User: The target is an archaeal cupin type-2 domain-containing protein: MLGMIVKHLSEVVPERDGDFTRWYLSRADRGHSLAVRYVELTGIVPPHTHDVEETIFYIEGKGLARVGGKEVRVKPGTMVVVPPGTVHSSIREGLEPLRYLAIFVGSPDL

The starting design is an 88-residue minibinder: MKRSKPAFKRFVLRALREAAEYFVENGGTQETIDAYARRKIARGNPVERVVYEFLQYAFSRIAEESGGDREKFLRGAERLERRLDRFL

Predicted structure:
């Protein structure tokens, strides 16, 4: 059985990549199944794919998510599931950063 | 760091370069960018649509920041290419 993981955002050094900053809370390693990131988006995430399913839960701000040719406006409390291999991108709208948890079944970096 | 399939990465970077060349040659105005994107989206599959909608947004930002200056527009496109190359 795998052990408990506990992290607070203040314990994690975020990684900035253009318009978004990522806090890696959990990685799909050491036997754990999920990768979990907290994300702060100030602009746009370019279109991309990964082989693992991603669930995005929006916490603050508002924006537009594009998933496999479909478009949805997102706000705090919105949940979006991105199926494996599906092209997707996101854009922040309004003045506040779009903040969300990105949860992956497996590692999106493999 | 994201790892997209090599074929998808090649498509995105090629699409970016083709668009940039077109805008340098025909003018990188909002009107030109929107018309180009509409044509590509209308002919594209769902994957291509996502890519060209992104490029429309990105080049619109570049056009705005460039203020009609061709060299600034080109430099903006080059920065976008470097970002995508790193990201994808």
């Amino acid at each position: 059985m795998l052990g408990m993981i506990v992290k607070h955002l203040s314990e994690v050094v975020p990684e900035r990549d253009g318009d978004f900053t990522r806090w890696y809370l959990s990685r799909a390693d050491r036997g754990h199944s999920l990768a979990v990131r907290y994300v702060e988006l100030t602009g746009i995430v370019p279109p991309h794919t990964h082989d693992v399913e991603e669930t995005i839960f929006y916490i603050e701000g508002k924006g537009l998510a594009r998933v496999g040719g479909k478009e949805v406006r997102v706000k705090p409390g919105t949940m979006v599931v991105v199926p494996p291999g599906t092209v997707h991108s996101s854009i922040r709208e309004g003045l506040e950063p779009l903040r969300y948890l990105a949860i992956f079944v497996g590692s999106p970096d493999l | 760091m994201k790892r997209s399939k090599p074929a998808f990465k090649r498509f995105v970077l090629r699409a970016l370069r083709e668009a940039a060349e077109y805008f340098v040659e025909n003018g990188g105005t909002q009107e030109t960018i929107d018309a180009y994107a509409r044509r590509k989206i209308a002919r594209g599959n769902p994957v291509e649509r996502v890519v060209y909608e992104f490029l429309q947004y990105a080049f619109s930002r570049i056009a705005e920041e460039s203020g009609g200056d061709r060299e600034k527009f080109l430099r903006g496109a080059e920065r976008l290419e470097r970002r995508l190359d790193r990201f994808l």

What is the site like?

Model: It centres on the target loop from Gly43 to Thr49, whose Ile44, Val45, Pro46 and Pro47 offer a nonpolar surface. Other target residues there include Phe20, Val87, the acidic Asp17 and Asp19, and the basic Arg66. Every structure here, and every rise, fall or lack of change in binding, is computed rather than measured. Each variant is compared with the template, the best design up to that point.

User: If F54H were made, would binding to the target suffer?

Model: Yes, predicted binding suffers. The mutation puts a smaller, more polar ring in the binder's helix 3, so lost nonpolar surface may be the cause. Neither design can be placed reliably on the target, so contacts cannot confirm this. The start remains the template.

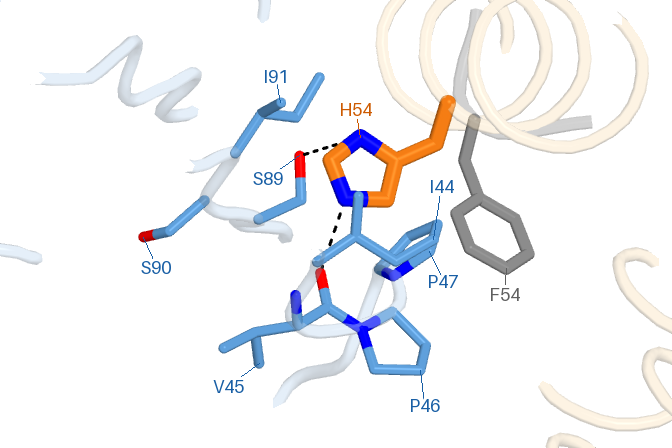
F54H, with the old side chain in gray, the new one in orange, and target residues including Ile44, Pro46 and Pro47 in blue. Each close-up shows one of several predicted models, with close polar atoms joined by dashes; the text follows the consensus of the predictions, so the two can differ.

User: What happens to binding in the R49F variant?

Model: It likely stays put. A positive charge in helix 3 gives way to an aromatic ring, but how the binder docks is still uncertain, and the mutation is not kept.

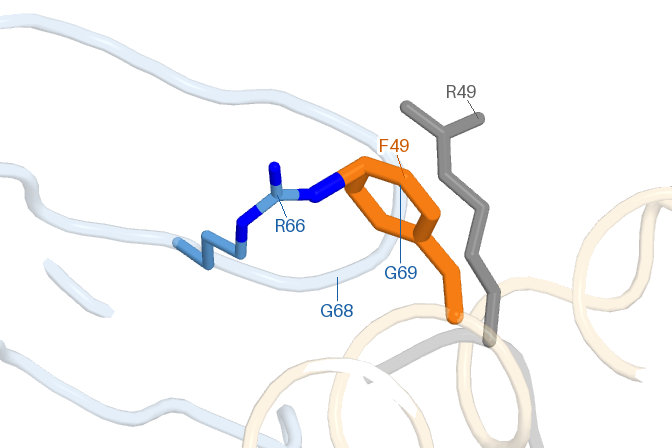
R49F with target Arg66, Gly68 and Gly69.

User: What would you expect if F54S were applied to the binder?

Model: Expect weaker binding. Serine removes the ring altogether and is a poorer helix former. Either could matter, though there is no dependable model of the contacts. The template is unchanged.

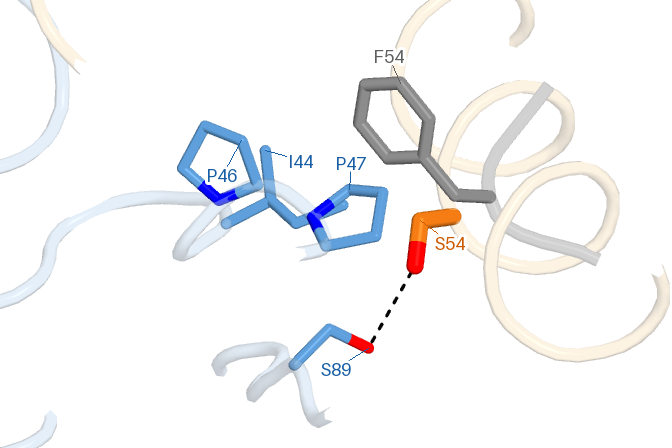
F54S with target Ile44, Pro46, Pro47 and Ser89.

User: What does M1Y do to affinity for the target?

Model: It leaves predicted affinity about where it is. An aromatic ring in the binder's opening loop does not settle its position on the target, and Met1 stays.

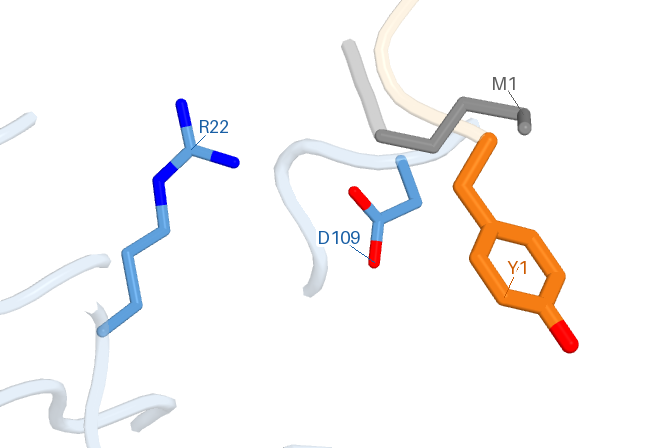
M1Y with target Arg22 and Asp109.

User: Say whether L84K hurts or helps binding.

Model: It hurts, by the prediction. Lysine brings a charge to a nonpolar position in helix 4, which could disturb either the fold or the interface. The docking is too uncertain to say which, and the template keeps Leu84.

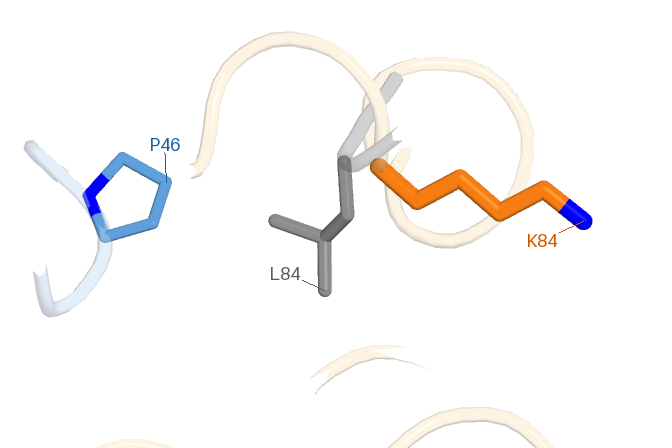
L84K with target Pro46.

User: If Y57L were made, would binding suffer?

Model: No, it is predicted to hold steady. Helix 3 loses a ring and a hydroxyl but retains a nonpolar side chain suited to a helix. With neither design reliably docked, this says little about the interface. The mutation is set aside.

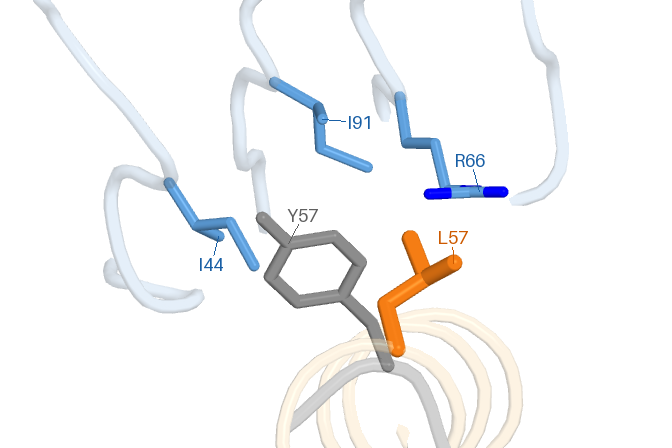
Y57L with target Ile44, Arg66 and Ile91.

User: What happens to binding in the F87N variant?

Model: It likely goes down. A large hydrophobic ring in helix 4 becomes a small polar amide, plausibly costing packing or helix stability. There are still no trustworthy contacts to compare, and the start remains the template.

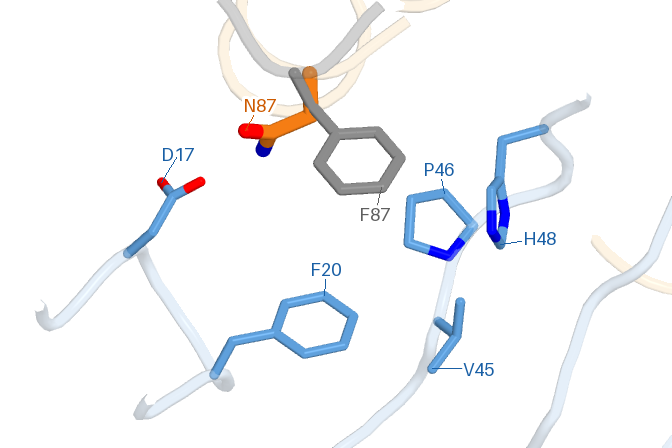
F87N with target Asp17, Phe20, Val45, Pro46 and His48.

User: What would you expect from F54Y?

Model: Expect much stronger binding. The binder now takes a well-defined position, with its Tyr54 lying against target Ile44, Pro46 and Pro47. Aromatic rings stack well on prolines, which may also be why histidine and serine do poorly here. The added hydroxyl shows no hydrogen bond to the target, so the contacts leave the large advantage over phenylalanine unexplained. This variant becomes the template.

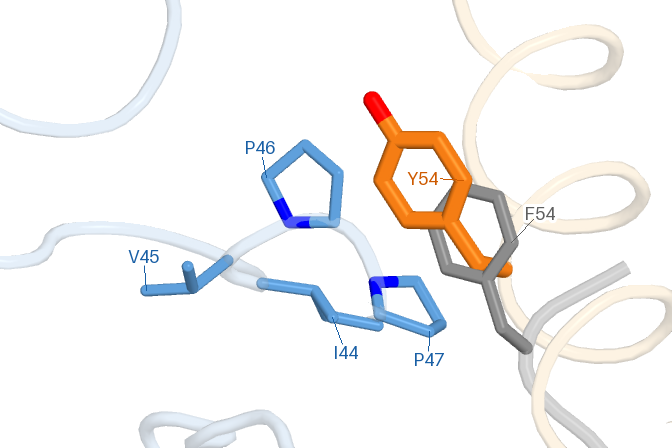
F54Y with target Ile44, Val45, Pro46 and Pro47.

User: What does R49Y do to affinity?

Model: It reduces predicted affinity. Binder Arg49 sits near the like charge of target Arg66, whereas tyrosine hydrogen-bonds to that arginine and rests against it. Binder Glu53 also gains contact with it. All this looks favorable, so the local contacts do not explain the decline, although binder Lys5 does lose its packing against target Gly85. The template keeps Arg49.

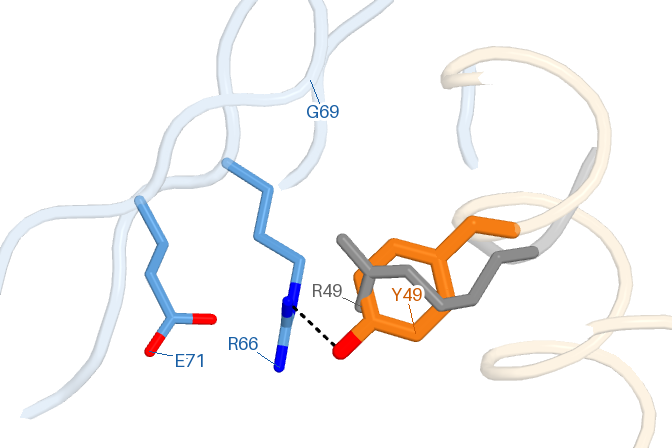
R49Y with target Arg66, Gly69 and Glu71.

User: Say whether M1N hurts or helps.

Model: It hurts predicted binding. Binder Met1 only grazes target Tyr24, Pro108 and Asp109, and asparagine makes no lasting contact. Such faint interactions are a thin explanation for the drop. The mutation is not carried forward.

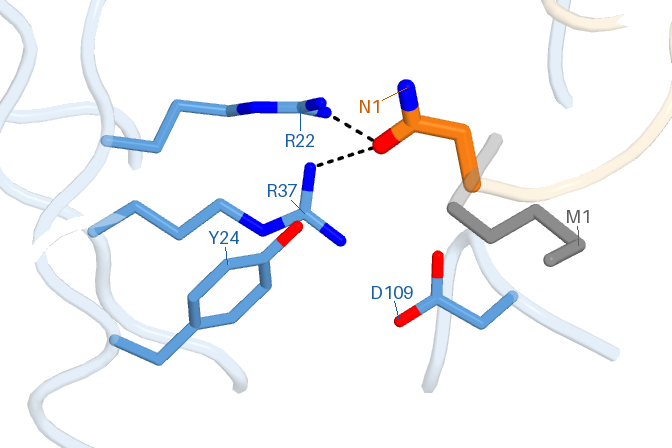
M1N with target Arg22, Tyr24, Arg37 and Asp109.

User: If R3Y were made, would binding suffer?

Model: No, modelled binding actually improves. In the binder's opening loop, Arg3 leans on target Leu110 and hydrogen-bonds to its backbone. Tyr3 instead lies against target Val87 and forms a hydrogen bond with target Gly85, backbone to backbone.

Its neighbors rearrange too. Binder Ser4 and Lys5 give up hydrogen bonds to target Thr49, and Lys5 leaves target Gly85 and bonds to the backbone of target Pro108. The gain may come from covering a nonpolar valine, from reseating the whole segment, or both. R3Y joins F54Y in the template.

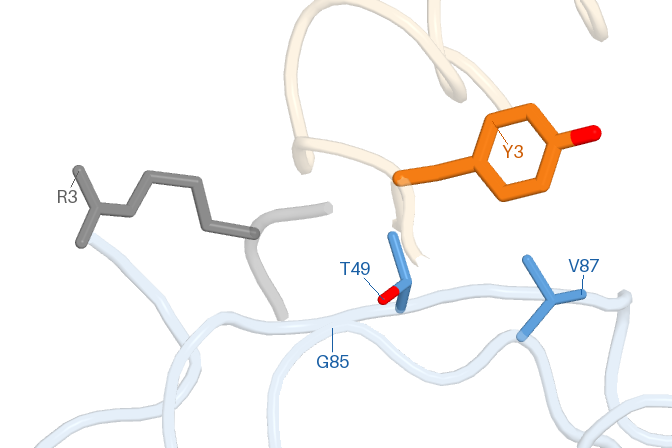
R3Y, with the old binder laid onto the new pose, beside target Thr49, Gly85 and Val87.

User: What happens to binding in the V50M variant?

Model: It likely goes up. Val50 in the binder's helix 3 touches target Pro47 and Arg66. Methionine keeps both contacts and also reaches target Val87, suggesting that a longer, flexible nonpolar chain fills this space better. V50M is added to the template.

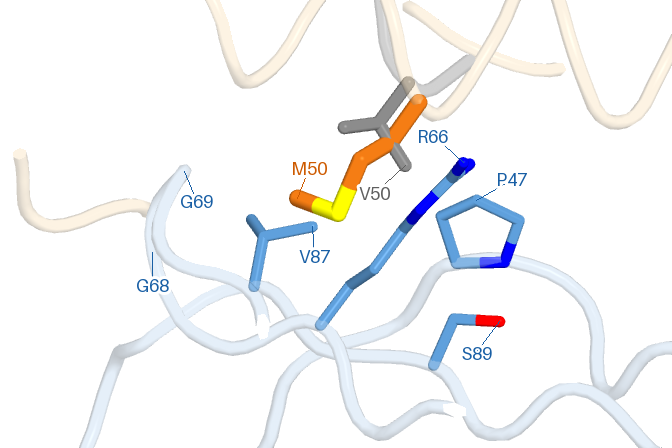
V50M with target residues including Pro47, Arg66 and Val87.

User: What would you expect if Y54L were applied?

Model: Expect much weaker binding. Leucine still meets target Pro46 and Pro47 but loses Ile44. Elsewhere, binder Phe8, Arg83 and Phe87 lose packing against target Thr49, Asp17 and Val45, respectively, while the binder's own Pro46 picks up target Gly69. The spread of these losses suggests that tyrosine helps seat the whole interface. The template retains Tyr54.

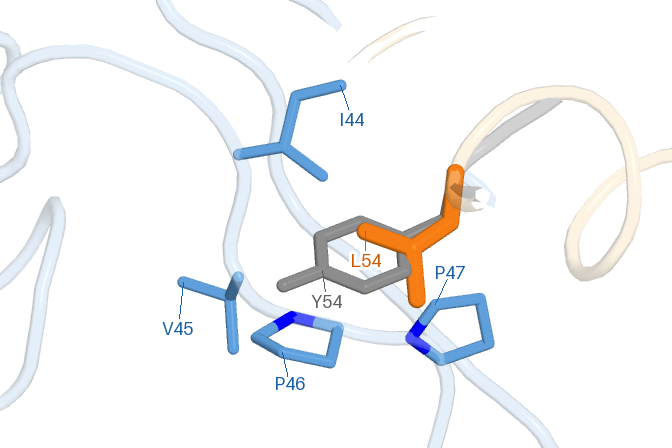
Y54L with target Ile44, Val45, Pro46 and Pro47.

User: What does F87L do to affinity?

Model: It lowers computed affinity. Binder Phe87 nestles among target Phe20, Val45, Pro46 and His48. Leucine holds only Phe20 of these and adds target Asp17. Binder Arg83 gains a hydrogen bond to that aspartate's backbone, and binder Pro46 meets target Gly69, but these apparently do not compensate. Since asparagine also does worse, the broad ring seems to matter beyond simple hydrophobicity. Phe87 stays.

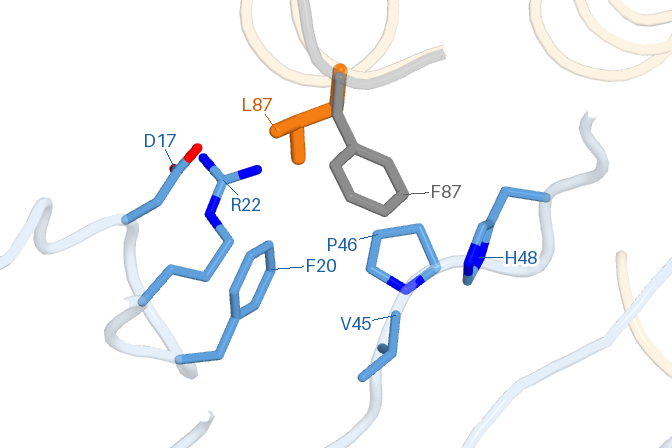
F87L with target residues including Asp17, Phe20, Val45, Pro46 and His48.

User: Say whether K5R hurts or helps.

Model: Neither, according to the prediction. From the binder's helix 1, both lysine and arginine hydrogen-bond to the backbone of target Pro108, so they appear to do the same job. A new contact between binder Val51 and target Pro47 brings no clear benefit, and the template keeps Lys5.

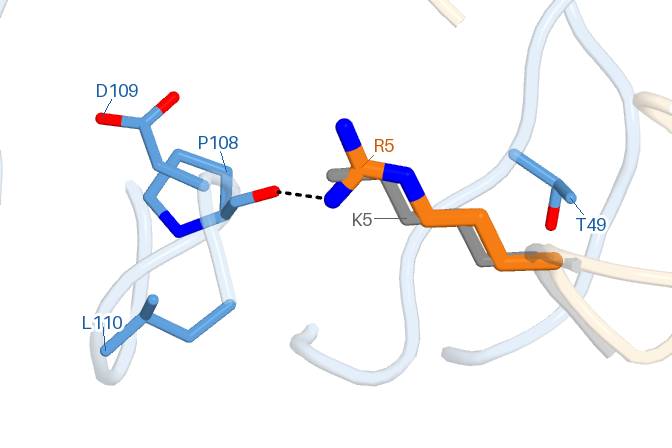
K5R with target Thr49, Pro108, Asp109 and Leu110.

User: If F8Q were made, would binding suffer?

Model: No, it is expected to hold steady. Phe8 in the binder's helix 1 covers target Pro47, His48, Thr49 and Val87. Glutamine keeps the last three and hydrogen-bonds to the proline's backbone. Binder Pro46, Val51 and Tyr54 also gain contact with target Gly69, Pro47 and Val45, respectively. These additions may offset the missing ring, but the template stays as it is.

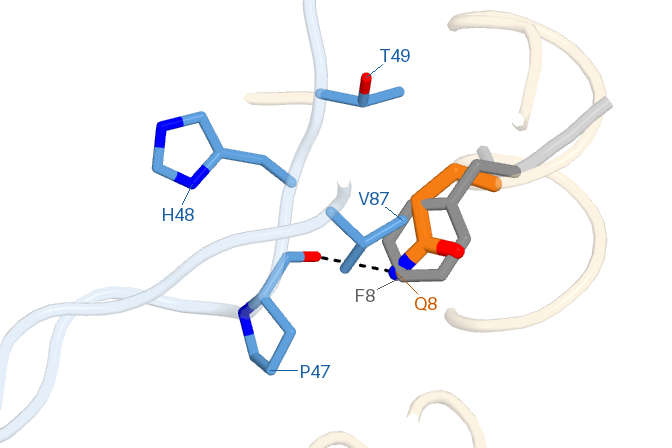
F8Q with target Pro47, His48, Thr49 and Val87.

User: What happens to binding in the M1Q variant?

Model: It likely stays about the same. In this template, binder Met1 just brushes target Gly85, and glutamine finds no stable partner, so there seems little to lose. Binder Pro46 and Val51 pick up target Gly69 and Pro47 without evident benefit. The mutation is not kept.

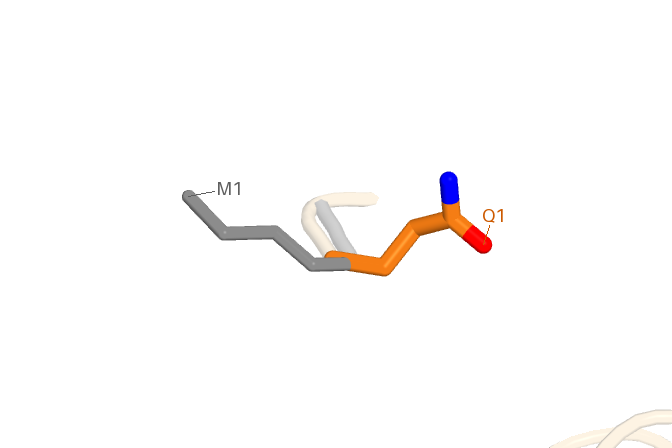
M1Q, with no target residue close enough to be drawn.

User: What would you expect from R61G?

Model: Expect roughly unchanged binding. Arg61 in the binder's helix 3 forms a salt bridge with target Asp19, while glycine has no persistent contact. The contacts alone would suggest a loss, but salt bridges open to water often contribute little, which may apply here. The template keeps Arg61.

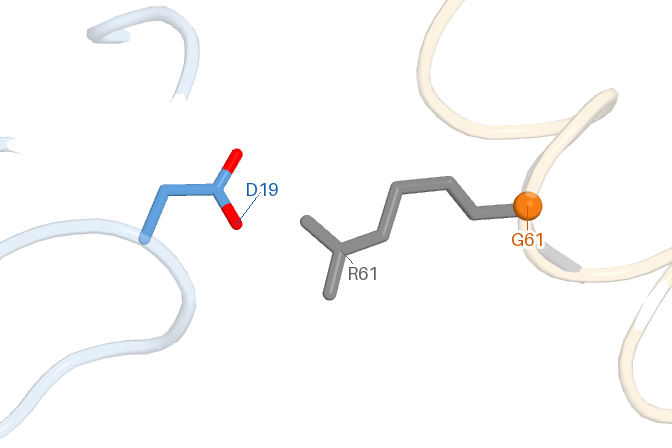
R61G with target Asp19.

User: Which design comes out best overall?

Model: The variant combining R3Y, V50M and F54Y ranks far above the start in predicted binding, and its interface is modelled with confidence.

Its sequence is: MKYSKPAFKRFVLRALREAAEYFVENGGTQETIDAYARRKIARGNPVERMVYEYLQYAFSRIAEESGGDREKFLRGAERLERRLDRFL

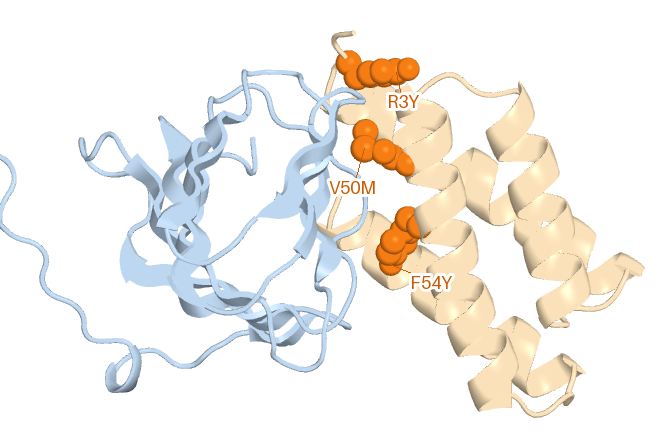
The whole final complex, with the target in pale blue, the binder in pale orange and the side chains that differ from the start as orange spheres.

User: What does this target want from a binder?

Model: The predictions favor broad nonpolar coverage of the target loop from Ile44 to His48. Two binder rings appear to carry the interface: Tyr54 against target Ile44, Pro46 and Pro47, and Phe87 against target Phe20, Val45, Pro46 and His48. They also favor a long nonpolar side chain at binder position 50 and tyrosine at position 3, both reaching target Val87. Binder Leu84 rests on target Pro46 in the final model and is preferred over lysine.

There is more latitude at binder positions 5, 8 and 61, which accept arginine, glutamine and glycine, respectively. Position 57 accepts leucine, though that comparison involves only designs with uncertain docking.

The changes to avoid, on these predictions, are smaller side chains at binder positions 54 and 87, even hydrophobic leucine, along with lysine at 84, asparagine at 1 and tyrosine at 49, despite its attractive local contacts.